Side-chain changes in a nanobody against an S4 domain protein

The binding site on the RNA-binding S4 domain-containing protein from Acetobacteraceae mixes acidic residues and arginines with leucines and prolines. A binder must cover the nonpolar patches while accommodating charges of both signs. All structures and outcomes here come from computation, and none from experiment.

Target sequence: MNKPTSQQEGPDEAQLDQLPDQLPEQRLDVWFYNARLAKTRALTAKLAGSGKVRLNGRRLTKAHAKVRPGDVLTFPAPGNSREAKVLVWRVRACVERRGPAKLAQRLYAALPPNPS

Starting nanobody: QVQLQESGGGLVQAGGSLRLSCAASGRTFGISKVGWFRKAPGKEREFVAAIQLIRGDTYYADSVKGRFAFSRDNAKNTVYLQMNSLKPEDTAVYYCVARVVVRTPRGGVTPIDYWGQGTQVTVSS

Residues are numbered sequentially along each chain, not by an antibody scheme. Every change is in the binder, and each variant is built on and compared with the reference, the best design so far.

The first variant combines Arg99→Trp and Val101→Leu in CDR3. Arg99 lies against target Leu16 and forms a salt bridge with Asp17, while Val101 touches target Asp21. The variant scores far below the reference and has no reliable modelled placement. Loss of the salt bridge is a plausible cause, though neither change is isolated.

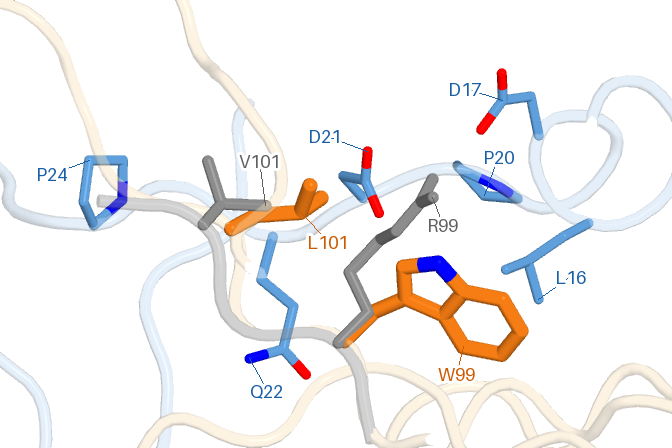
Arg99→Trp and Val101→Leu overlaid on the reference pose, with old side chains gray, new ones orange, and target residues, including Leu16, Asp17 and Asp21, blue. These views use one predicted model apiece and draw its polar contacts as dashes; only those that persist from model to model count as bonds in the text.

Lys33→Met, Tyr59→Asn and Arg99→Glu come next. Lys33 in CDR1 pairs with target Asp21 and hydrogen-bonds to the backbone of Leu16 and Leu19, Tyr59 in CDR2 touches target Gln15 and Gln18, and Arg99 pairs with target Asp17. This variant underperforms heavily in silico, and its position is uncertain. Removing two positive charges and adding a negative one probably suits this acidic stretch poorly.

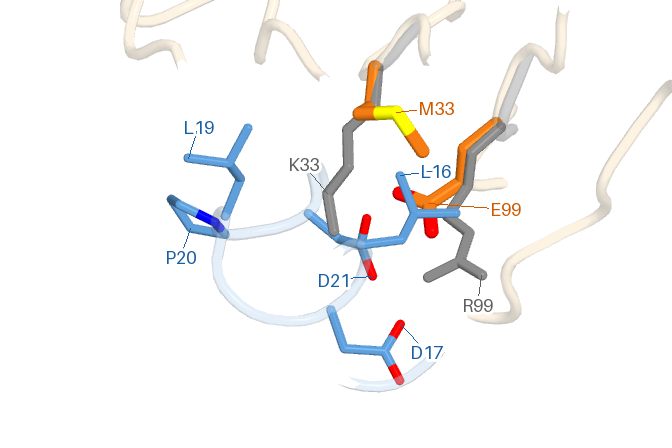
Lys33→Met and Arg99→Glu overlaid on the reference pose, near target Leu16, Asp17 and Asp21.

Ile31→Asn alters a CDR1 residue that grazes target Gln22, and Tyr114→His a CDR3 residue with no lasting contact. The pair scores below the reference. No dependable complex emerges, and the sparse original contacts do not explain why.

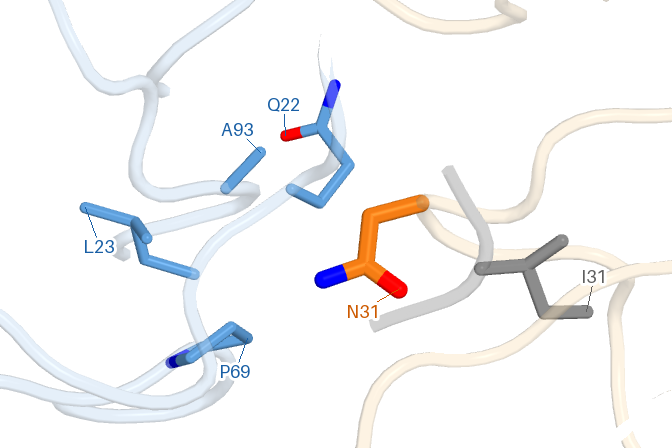
Ile31→Asn with target Gln22, Leu23, Pro69 and Ala93.

Ile31→Leu and Lys33→Met replace the light contact with target Gln22 and the partner of target Asp21. The variant underperforms in silico, again without a settled placement. Methionine cannot supply lysine's charge or hydrogen bonds, although losing Ile31 may also matter.

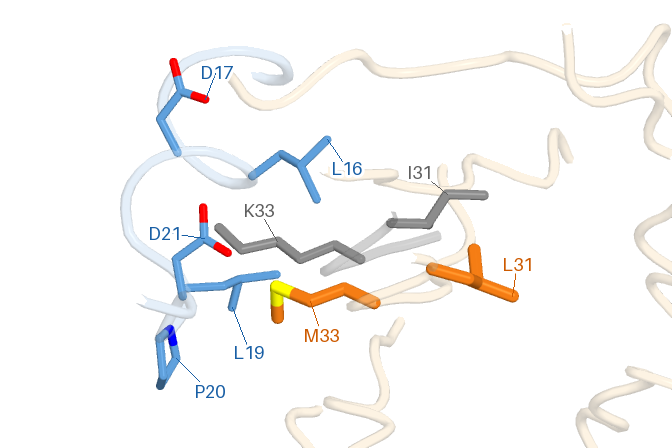
Lys33→Met and Ile31→Leu with target Leu16, Leu19 and Asp21.

Ile54→Leu in CDR2 accompanies Arg103→Asn in CDR3. Ile54 rests against target Gln22, Ala93, Leu103 and Arg106, and binder Arg103 pairs with target Glu25. The variant scores about level with the reference and is not kept. Leucine trades target Ala93 for Leu107, while asparagine touches target Pro24 and hydrogen-bonds to Glu25, suggesting an exchange of comparable contacts.

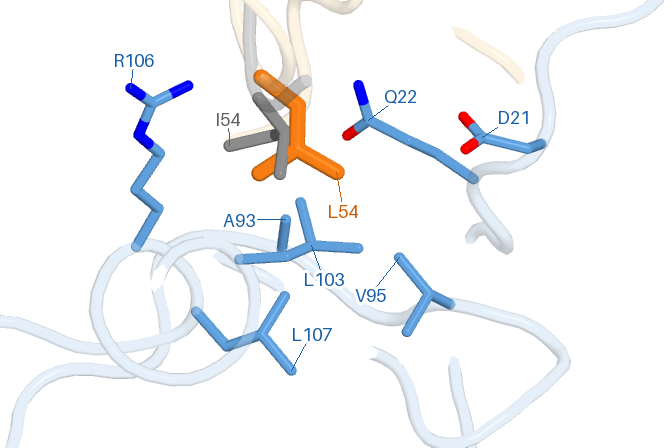
Ile54→Leu with target Gln22, Ala93, Leu103, Arg106 and Leu107.

Phe29→Trp enlarges a CDR1 ring lying on target Pro69, Gly70 and Arg90, while Gly56→Glu adds a side chain where CDR2 brushes target Arg106. This variant outperforms the starting design in silico and becomes the reference. Tryptophan covers the same residues, and Glu56 forms a salt bridge with target Arg106. Both the larger ring and the charge pair may contribute.

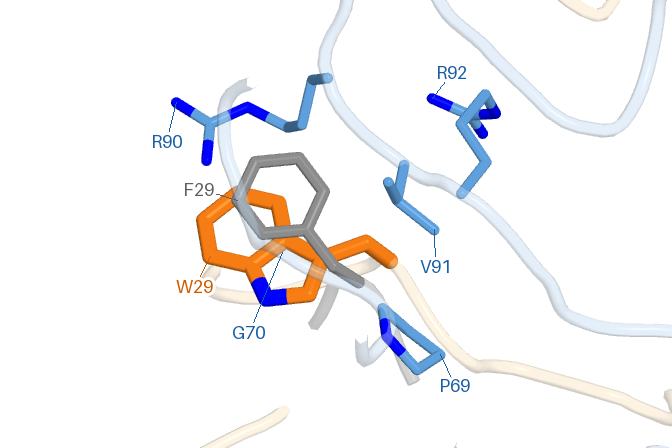
Phe29→Trp with target Pro69, Gly70 and Arg90.

Tyr59→Phe is paired with Tyr114→Arg. Tyr59 now lies against target Gln18 and Leu19, whereas Tyr114 has no persistent partner. The variant scores above the reference, and both changes are carried forward. Phe59 keeps the same neighbours, Arg114 remains unengaged, and binder Ser32 gains a hydrogen bond to target Asp21. The contacts of the changed residues leave the gain unexplained.

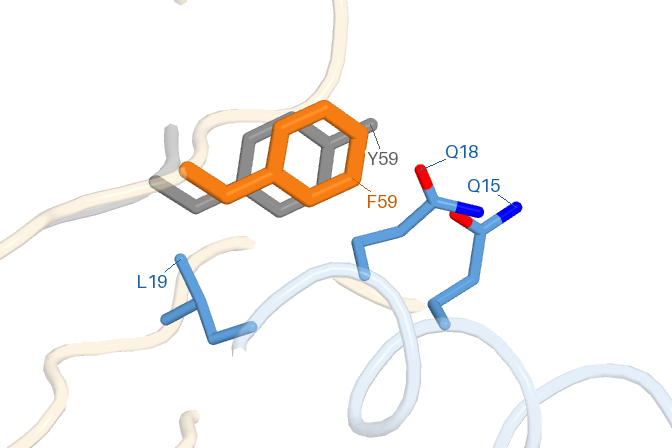
Tyr59→Phe with target Gln15, Gln18 and Leu19.

Leu53→Trp replaces a CDR2 residue that only skims target Arg106. The result scores on a par with the reference, which stays. Tryptophan finds no stable contact, so its added surface apparently goes unused.

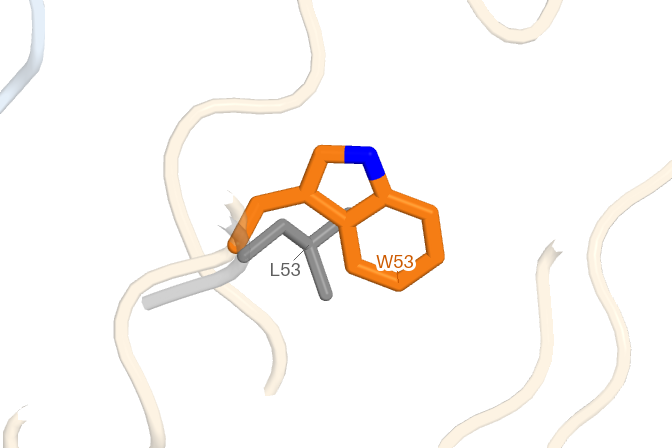
Leu53→Trp, with no target residue near enough to draw.

Arg55→Tyr changes a CDR2 residue lying close to target Arg97. It outperforms the reference in silico and is retained. The ring settles against target Pro20, Val95 and Leu103, and binder Gln52 gains hydrogen bonds to target Gln22 and the Pro20 backbone. The likely benefit is that nonpolar packing replaces repulsion between two positive charges.

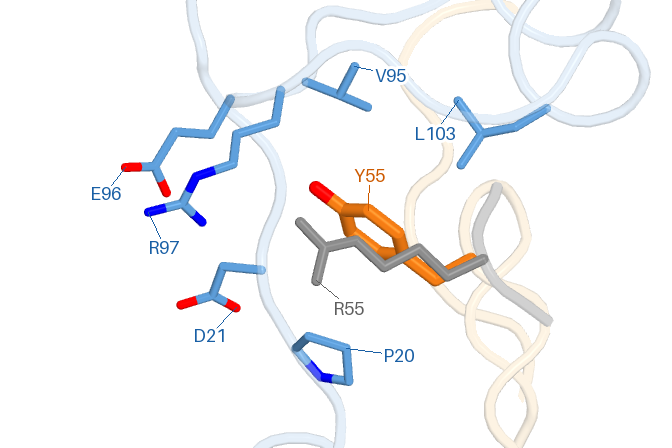
Arg55→Tyr with target Pro20, Val95, Arg97 and Leu103.

Tyr55→Arg removes that ring from target Pro20, Val95 and Leu103, while Arg99→His replaces a residue contacting target Glu13, Leu16 and Asp17. Together they score far below the reference. Arg55 touches target Leu103 and bonds to the Arg97 backbone, but His99 merely grazes target Leu16 and Asp21. Reduced packing and the missing salt bridge probably share the cost.

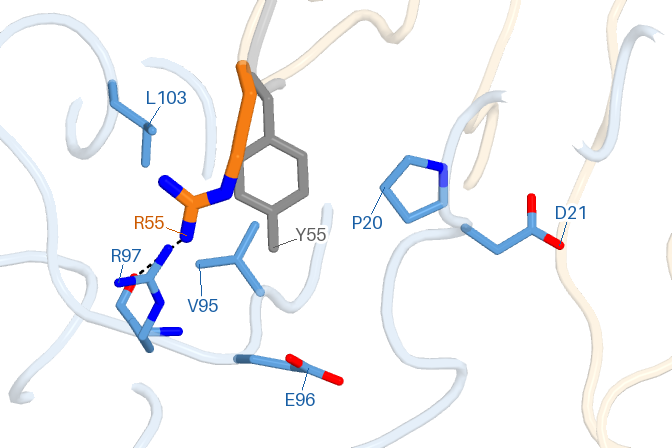
Tyr55→Arg with target Pro20, Val95, Arg97 and Leu103.

Gln52→Asn shortens a CDR2 side chain that lies on target Leu19 and Pro20 and hydrogen-bonds to Gln22 and the Pro20 backbone. The variant underperforms in silico. Only the backbone bond survives, suggesting that the amide needs glutamine's extra methylene for reach and packing.

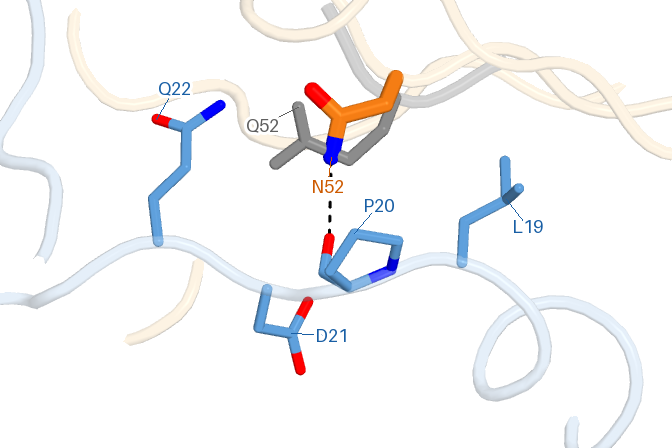
Gln52→Asn with target Leu19, Pro20 and Gln22.

Asp57→Asn neutralizes a CDR2 residue resting on target Pro20. It scores below the reference. Asparagine only brushes target Leu19, while binder Gln52 loses its bond to target Gln22 and binder Tyr55 leaves target Pro20. Aspartate may help hold the loop in position.

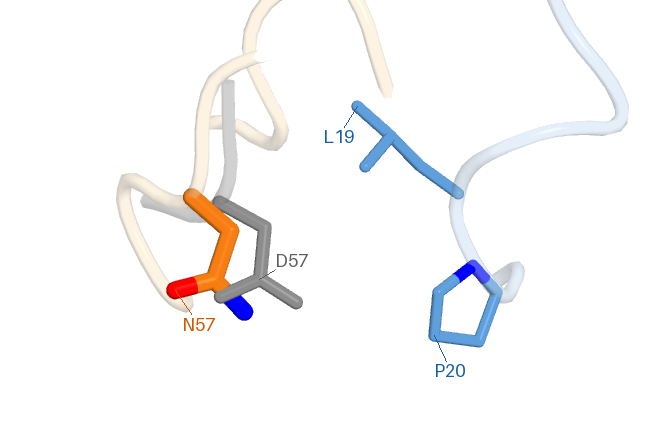
Asp57→Asn with target Leu19 and Pro20.

Leu53→His is combined with Arg106→Tyr in the binder's CDR3. Leu53 lightly touches the target's own Arg106, and binder Arg106 has no regular partner. In silico, the variant underperforms the reference. Histidine skims target Arg92 and Arg106, and the new tyrosine stays unengaged. Binder Tyr55 and Asp57 both lose target Pro20, so the cost may be an indirect disturbance of CDR2.

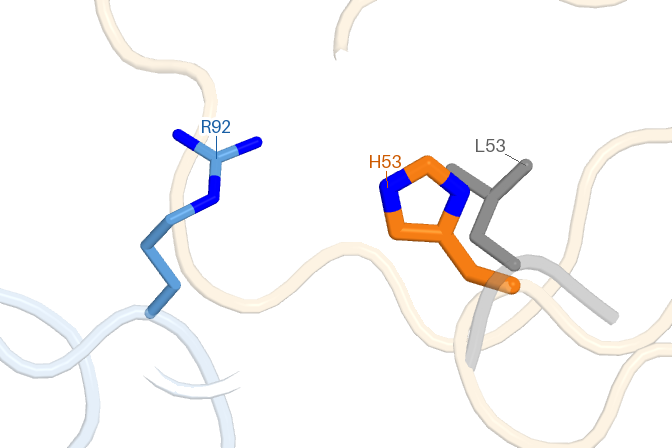
Leu53→His with target Arg92.

Asp57→Ile and Arg106→Leu replace the aspartate on target Pro20 and the same unengaged binder arginine. This variant scores below the reference, even though isoleucine contacts target Leu19 and Pro20. Leu106 makes no lasting contact. The contacts do not explain the decline, which could stem from either change.

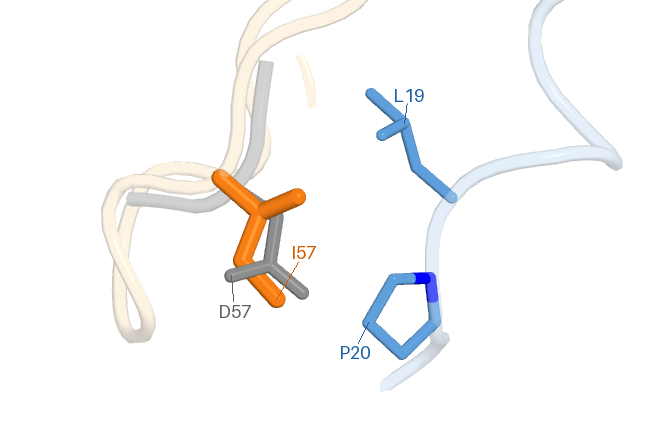
Asp57→Ile with target Leu19 and Pro20.

Phe59→Tyr, Val101→Tyr and Arg103→Ser are made together. Phe59 lies on target Gln18 and Leu19, and Val101 now lacks a steady partner. Binder Arg103 pairs with target Glu25 but sits near target Arg68. The variant outperforms the reference in silico and replaces it. Tyr59 keeps the same contacts, Tyr101 lies against target Gln22 and Pro24 and bonds to the Gln22 backbone, and Ser103 grazes target Arg68, which binder Gly107 and Val109 now engage. New packing and reduced repulsion may outweigh the lost salt bridge, but no single change can be credited.

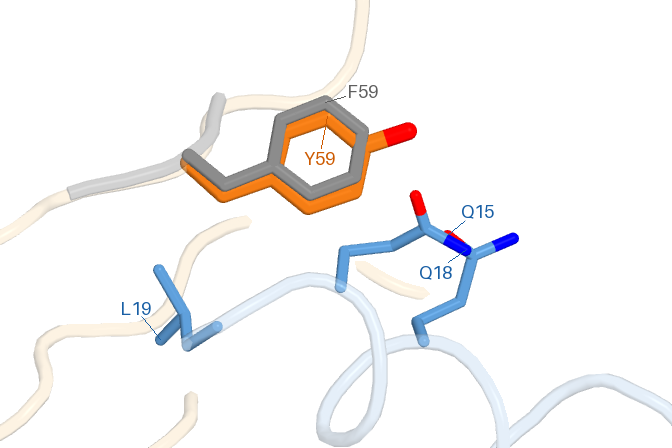
Phe59→Tyr with target Gln15, Gln18 and Leu19.

This last variant is the best overall and scores far above the start. It carries Phe29→Trp, Arg55→Tyr, Gly56→Glu, Val101→Tyr, Arg103→Ser and Tyr114→Arg, with position 59 back at tyrosine.

Final sequence: QVQLQESGGGLVQAGGSLRLSCAASGRTWGISKVGWFRKAPGKEREFVAAIQLIYEDTYYADSVKGRFAFSRDNAKNTVYLQMNSLKPEDTAVYYCVARVYVSTPRGGVTPIDRWGQGTQVTVSS

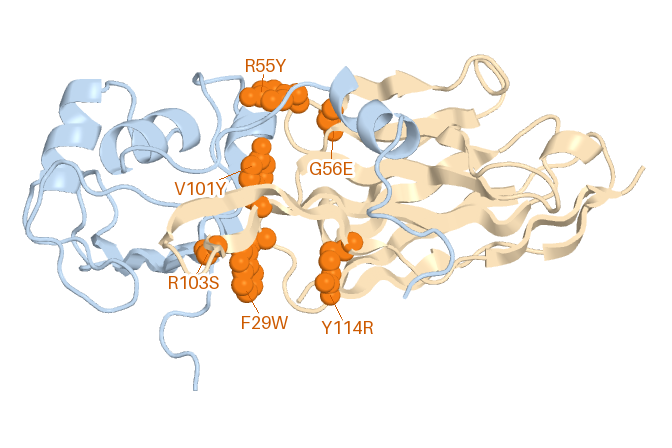
The final complex, with the target pale blue, the binder pale orange and side chains that differ from the start as orange spheres.

The predictions favor a binder that matches the target's charges locally: Lys33 and Arg99 facing target Asp21 and Asp17, and Glu56 facing target Arg106. They also favor aromatic rings on the target's prolines, with Trp29 on Pro69, Tyr55 on Pro20 and Tyr101 on Pro24, although among all these residues only Tyr55 is tested alone. CDR2 further suits a full-length glutamine at 52, an aliphatic side chain at 54, aspartate at 57 and either tyrosine or phenylalanine at 59. For predicted binding, the things to avoid are removing the positive charges at binder positions 33 and 99, placing arginine beside target arginines at 55 and possibly 103, and loosening CDR2's hold around target Pro20.